Engineer: The target is an ester cyclase from the SAR202 cluster: MSEENKAIARRWNRIFEGQASEADAIIAPNIVYHDAPPGIPAGPEGVKAWAAMFEPLAGMRVEDEFYIAEGDIVIGRFVGKATHSNEFTGVPATGNQISVSGVNIFRISGGKIVEHWVNYDAMGLMQQIGAIPDSG

The starting binder is a nanobody: QVQLVESGGGLVQAGGSLRLSCAASGITNSISIMGWYRQAPGKERELVAGIVINNDLTYYADSVKGRFTISRDNAKNTVYLQMNSLKPEDTAVYYCAATFLADFFRLYWGQGTQVTVSS

The predicted pose of the binder on its target:
């Protein structure tokens, strides 16, 4: 059960790697997105829209570092990697390699994600693409 | 700062059409999603349609699929909502909204435009 739930959690990251159809298999229609961008749709289409926002970052890979599971909760630490090879958030391509870490939290019921939280290094992302100054 | 100005609302008979426009001004080049919400009296504001700016991925509430179309004019920083086959249930204040990726907690709203569909 916890290993099955961890496997479902790993598939979330594949959506951001371009496997948008995974959303239909693992996302509950009544999912609550706690930390998603406002304005995305309900259900599986929500994470598809969310992932689409990152499509300009080429070669997106989301590396799974480790998972902890207890009951119906899975926590996964990840590192997202990509190349800033296209305009992104209004910033012209820099060619920079991007590496940002984060933590996903999932509640899983009936083999589907019913709740999702995330914190990730959004400031580091903006610094690495040159949108804001690096910390000194 | 971004400012959103809606236009195109009004009174229309059931079965009719309206086209809403939302012009964005200010710092617009980092907008990630633009969309339309609506709020009928006594109801919560609900998402109607949205568009992801970087790839034009569109999505719709089930209640409007096949009747409403969201589109945009990149040159004018303008988003449109074409509303066809309007029903009295579509009566609401319609709000344009913009979402910034870098600030997931910031959703910018327009002032709203009234759409009234009479039977």
């Amino acid at each position: 059960m916890s290993e099955e739930n961890k496997a479902i959690a790993r598939r979330w990251n594949r959506i951001f790697e371009g496997q948008a159809s995974e959303a239909d298999a693992i996302i509950a229609p009544n999912i609550v997105y706690h930390d998603a961008p406002p304005g995305i749709p309900a259900g599986p289409e929500g994470v598809k829209a969310w992932a689409a926002m990152f499509e300009p970052l080429a070669g997106m890979r989301v590396e799974d570092e480790f998972y902890i599971a207890e009951g119906d909760i899975v926590i996964g630490r990840f590192v997202g990697k990509a190349t800033h090879s296209n305009e992104f958030t209004g910033v012209p391509a820099t060619g920079n390699q991007i590496s940002v870490s984060g933590v996903n939290i999932f509640r899983i019921s009936g083999g589907k994600i019913v709740e999702h939280w995330v914190n990730y290094d959004a400031m580091g992302l903006m610094q690495q693409i040159g949108a804001i100054p690096d910390s000194g | 700062q971004v400012q959103l100005v809606e236009s195109g609302g009004g009174l229309v008979q059931a079965g009719g059409s309206l086209r809403l426009s939302c012009a964005a001004s200010g710092i617009t080049n980092s907008i990630s999603i633009m969309g339309w919400y609506r709020q009928a009296p006594g109801k919560e504001r609900e998402l109607v349609a949205g568009i992801v700016i970087n790839n034009d991925l569109t999505y719709y509430a089930d209640s409007v699929k096949g009747r409403f179309t969201i589109s945009r004019d990149n040159a004018k920083n303008t988003v449109y909502l074409q509303m066809n086959s309007l029903k009295p249930e579509d009566t609401a204040v319609y709000y344009c909204a913009a979402t910034f990726l870098a600030d997931f907690f910031r959703l910018y709203w327009g002032q709203g435009t009234q759409v009234t569909v009479s039977s």

All structures and binding outcomes here are predicted, not measured.

The first step is N55D in the binder's CDR2, numbering sequentially along each chain. What happens?

Analyst: N55 hydrogen-bonds to target E55. The variant ranks about level with the starting design, which remains the running best. D55 gives up that bond and rests against target A52, while binder L57 picks up target K48. An acid is a poor partner for glutamate, but the new contacts may compensate.

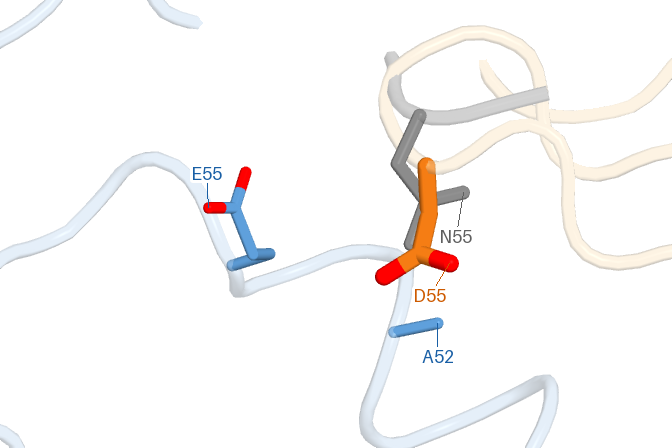
N55D, with the old side chain in gray, the new one in orange, and target A52 and E55 in blue. These views use one predicted model apiece and draw its polar contacts as dashes; a bond that most other predictions lack is treated as absent in the text.

Engineer: What about L57F/L101Q?

Analyst: L57 in CDR2 touches target A49, while L101 in CDR3 sits against target F54, F88 and T89. The pair scores below the running best. F57 adds target K48, but Q101 loses target F54, and binder Y37 loses its hydrogen bond to the target G39 backbone. A polar amide probably suits the aromatic patch poorly, though either substitution could be responsible.

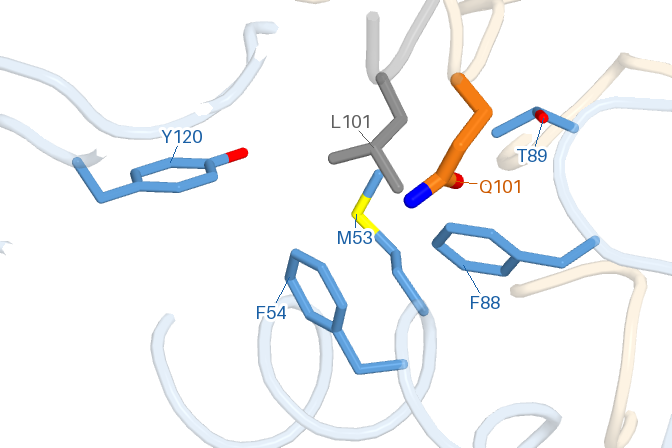
L101Q beside target M53, F54, F88, T89 and Y120.

Engineer: How does N54P/L101M fare?

Analyst: N54 in CDR2 hydrogen-bonds to the backbone of target A52 and M53 and touches P56; binder L101 lies on the aromatic patch. This variant ranks higher and becomes the running best. P54 keeps the P56 contact without those bonds, M101 adds target M53 to leucine's partners, and binder N55 now packs against target E55. Flexible methionine may fill the patch better, and proline may stiffen the loop, but their effects can't be separated.

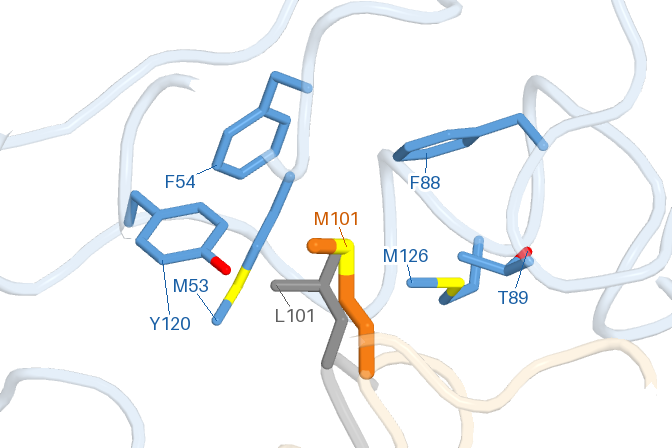
L101M among target M53, F54, F88, T89, Y120 and M126.

Engineer: And N55Y/F104I on that design?

Analyst: N55 lies against target E55, and F104 in CDR3 against target A122. The variant scores far below the running best. The model finds no reliable placement for it, so there are no contacts to explain the drop.

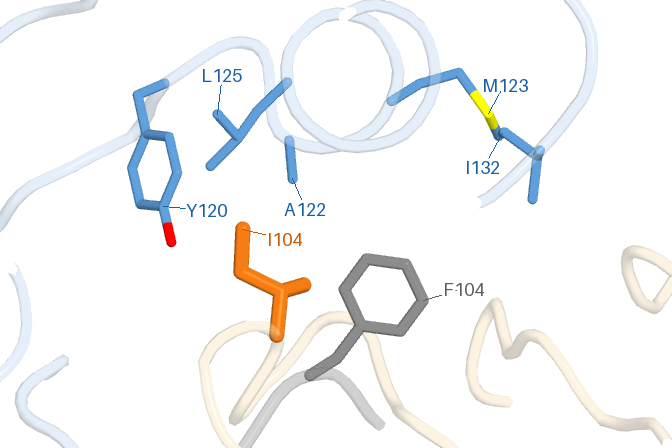
F104I near target Y120, A122, M123, L125 and I132.

Engineer: What comes of S30F/L57N?

Analyst: S30 in CDR1 touches target T89, and L57 touches target A49. The pair underperforms badly in silico. F30 keeps T89 and reaches target V91 and A131, but binder N29 loses a hydrogen bond to the target G90 backbone, and N57 makes no lasting contact. The bulky ring may displace CDR1, while asparagine may be too polar to replace leucine's packing.

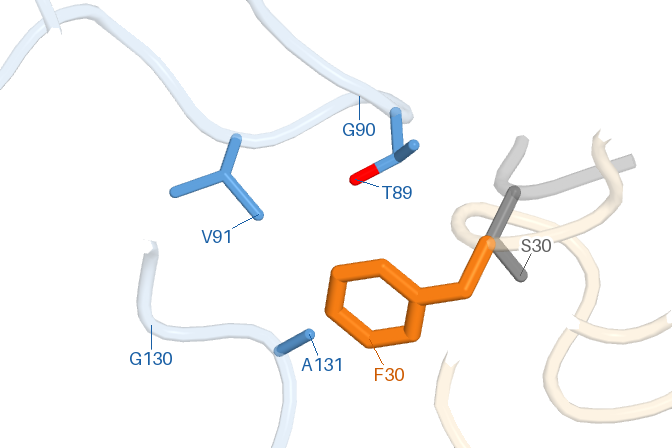
S30F beside target T89, G90, V91, G130 and A131.

Engineer: What does Y59R/F104I do?

Analyst: Y59 in CDR2 hydrogen-bonds to the target G39 backbone and lies across G39, I40, P41 and A49; binder F104 again starts beside target A122. The pair ranks far lower, with no dependable binding geometry. Arginine may be a poor stand-in for a ring on this largely nonpolar surface, although F104I clouds the comparison.

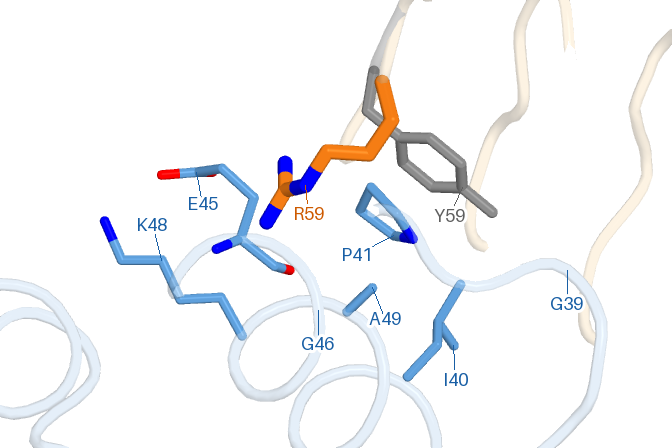
Y59R laid onto the earlier design's pose, near target G39, I40, P41 and A49.

Engineer: And Y59G by itself?

Analyst: That removes the same tyrosine from target G39, I40, P41 and A49. By the model, the variant is much less likely to bind, and its position on the target is uncertain. This time the loss belongs to one substitution, which suggests that the tyrosine anchors the interface through its broad ring and its hydrogen bond.

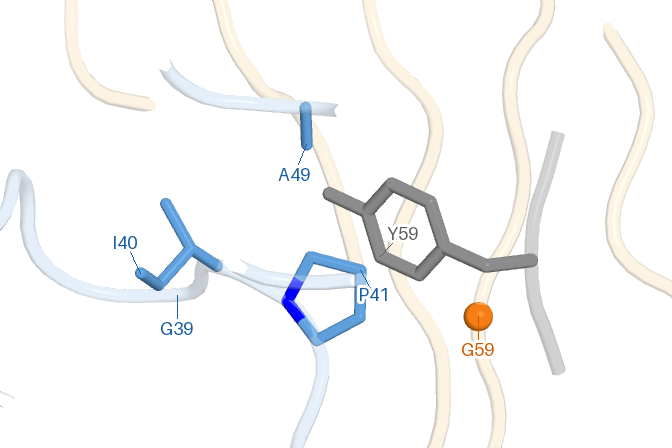
Y59G with target G39, I40, P41 and A49.

Engineer: The next step is N55H. How does it compare?

Analyst: In the running best, still N54P/L101M, N55 rests against target E55 alone. The variant scores above it, so N55H is carried forward. H55 touches both target A52 and E55. Its compact polar ring probably spans the two without bringing a negative charge next to the glutamate.

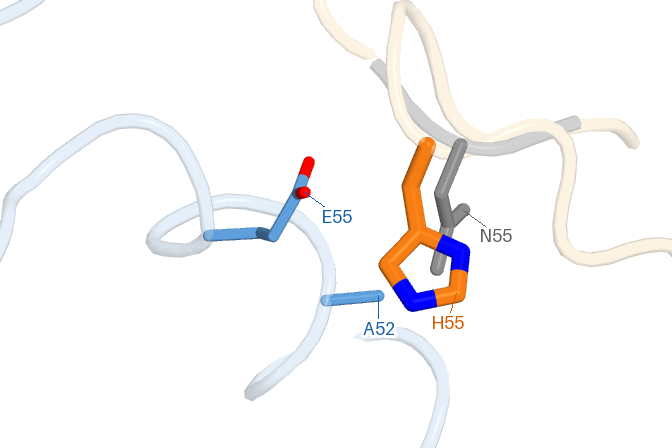
N55H beside target A52 and E55.

Engineer: What about P54I/F105Y?

Analyst: P54 touches target P56, and F105 in CDR3 lies against target P37, P38 and M53. The pair ranks lower than the running best. Both new residues keep those partners, and Y105 adds a hydrogen bond to target Y120, so the contacts don't explain the decline. Losing proline's rigidity or burying a hydroxyl could each carry a cost.

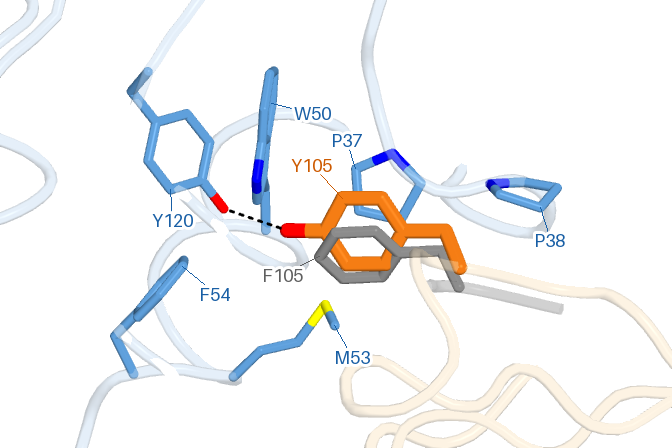
F105Y among target P37, P38, W50, M53, F54 and Y120.

Engineer: How does S32P turn out?

Analyst: S32 in CDR1 only grazes target M53. The variant scores far below the running best. P32 makes fuller contact with M53, so packing doesn't account for it. Proline removes a backbone NH and restricts the chain, which may distort this part of CDR1.

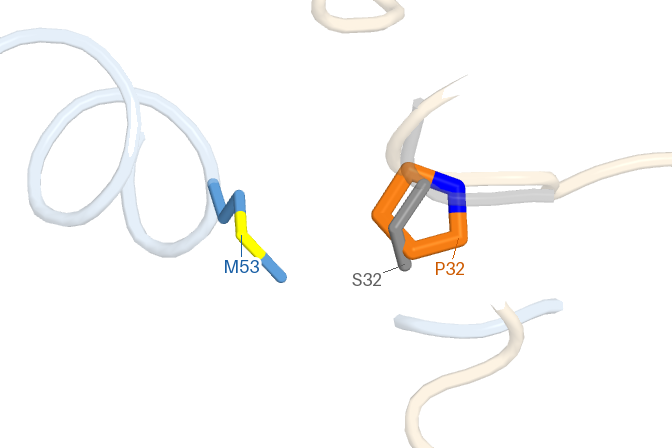
S32P beside target M53.

Engineer: And S32N/Y59N?

Analyst: S32 starts with that light touch on target M53, and Y59 with its bond to target G39 and its spread over G39, I40, P41 and A49. The pair ranks far lower. N32 packs against target M53, while N59 hydrogen-bonds to the target I40 backbone and touches P41. Binder H55 gains a bond to target E55 and binder F104 meets target M126, but binder V52 leaves target A52 and M53, and binder N29 stops packing against target G90. The binder seems to shift, plausibly for lack of the tyrosine, though N32 may contribute.

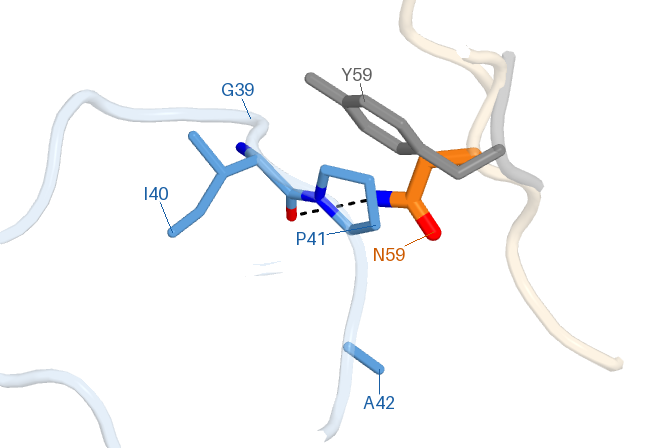
Y59N with the old binder laid onto the new pose, near target G39, I40, P41 and A42.

Engineer: What happens with N29H/H55W?

Analyst: N29 in CDR1 hydrogen-bonds to target E87 and rests on G90, with which it shares a backbone-to-backbone bond. H55 touches target A52 and E55. The variant underperforms by a wide margin in silico, and no trustworthy complex emerges. Tryptophan may be too large for position 55, as tyrosine may be, but neither appears alone, and replacing N29 could matter as much.

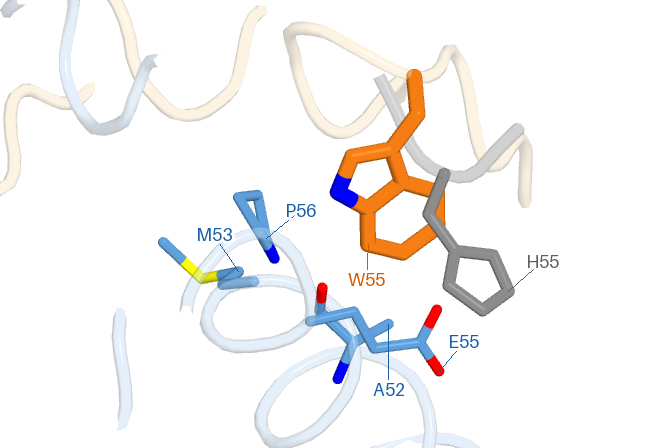
H55W near target A52, M53, E55 and P56.

Engineer: What about F104L/F105S in CDR3?

Analyst: In the running best, F104 just brushes target M123, while F105 covers target P37, P38 and M53. The pair outperforms that design in silico and becomes the running best. L104 now lies on target P37 and P38, S105 has no persistent partner, and binder Y59 loses its packing on target G39 while keeping the hydrogen bond. The loop appears to rearrange so that leucine takes over the proline surface, though neither substitution can be credited alone.

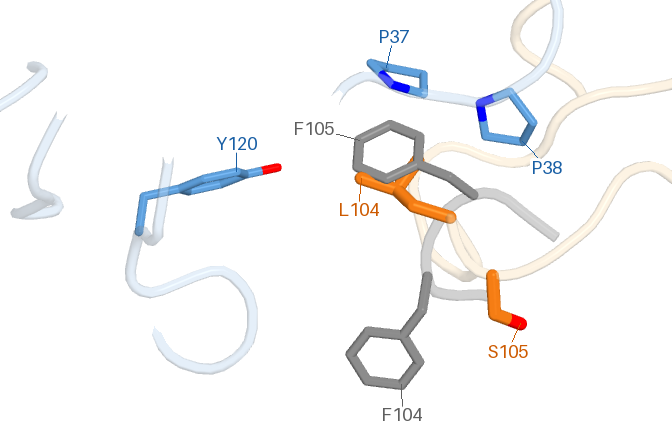
F104L/F105S with the old binder laid onto the new pose, near target P37, P38 and Y120.

Engineer: How does S30T/T99K do from there?

Analyst: S30 touches target T89, and T99 in CDR3 sits against target P38 and hydrogen-bonds to its backbone. The model rates the variant much less likely to bind and cannot place it with confidence. A long, charged lysine probably can't reproduce threonine's close fit, although the added methyl at position 30 may also interfere.

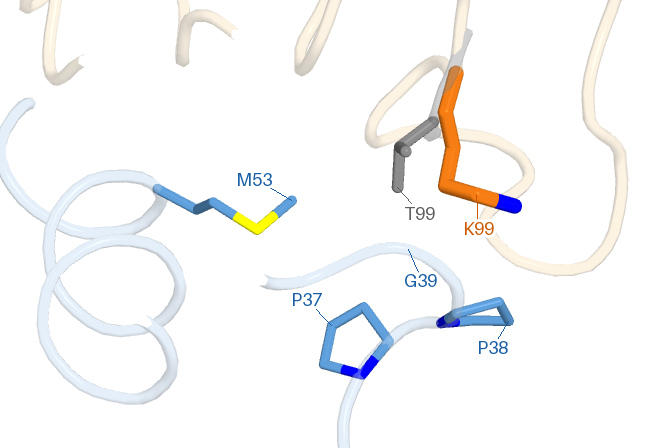
T99K near target P37, P38, G39 and M53.

Engineer: And L104I?

Analyst: L104 contacts target P37 and P38. The variant scores about the same, and the running best stays. I104 keeps only P37, which suggests that either aliphatic shape serves in this version of the loop.

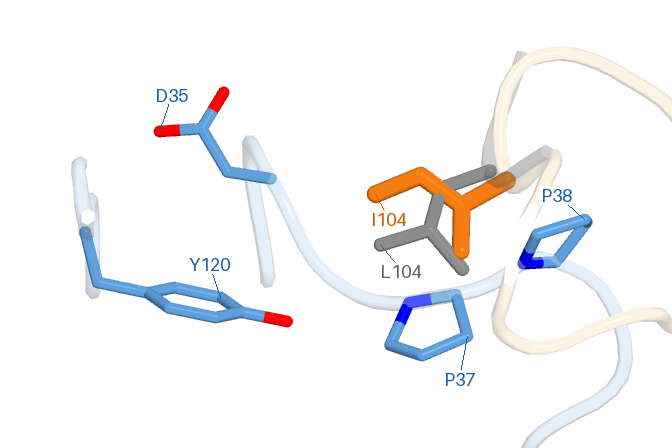
L104I beside target D35, P37, P38 and Y120.

Engineer: Which design is best overall?

Analyst: The one carrying N54P/N55H/L101M/F104L/F105S. It ranks far higher than the starting design, and its interface is predicted with confidence. Its sequence is: QVQLVESGGGLVQAGGSLRLSCAASGITNSISIMGWYRQAPGKERELVAGIVIPHDLTYYADSVKGRFTISRDNAKNTVYLQMNSLKPEDTAVYYCAATFMADLSRLYWGQGTQVTVSS

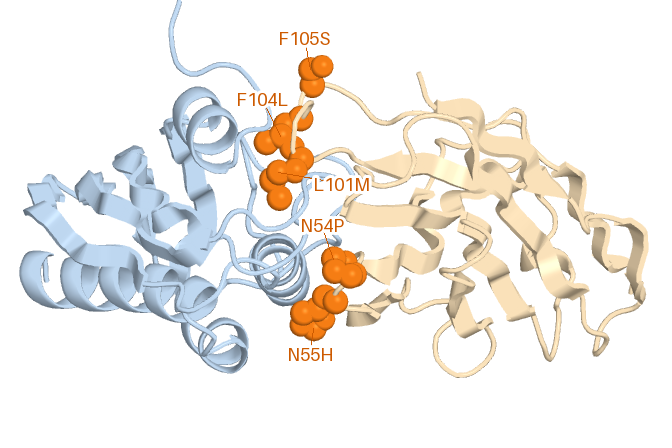
The whole final complex, with the target in pale blue, the binder in pale orange, and side chains that differ from the start as orange spheres.

Engineer: So what does this target want from a binder?

Analyst: The predictions favor mostly nonpolar packing, held in place by a few hydrogen bonds to the target's backbone. On the target loop from P37 to P41, they favor tyrosine at binder position 59, since every variant without it ranks far lower. Alongside it go a small hydrogen-bonding threonine at 99, and leucine or isoleucine at 104 paired with serine at 105.

Along the target helix from K48 to E55, binder V52 and L57 supply aliphatic packing, and binder P54 meets target P56 just beyond. Histidine is favored at binder position 55, the only gain traced to a single substitution. Target M53, F54, F88 and T89 appear to suit a flexible hydrophobic residue such as methionine at binder position 101, while the small binder residues N29 and S30 fit against target G90 and T89.

The predictions argue most clearly against removing binder Y59 or putting proline at 32. Less certainly, because these come from paired substitutions, they disfavor large aromatics at 30 and 55, polar amides at 57 and 101, and lysine at 99.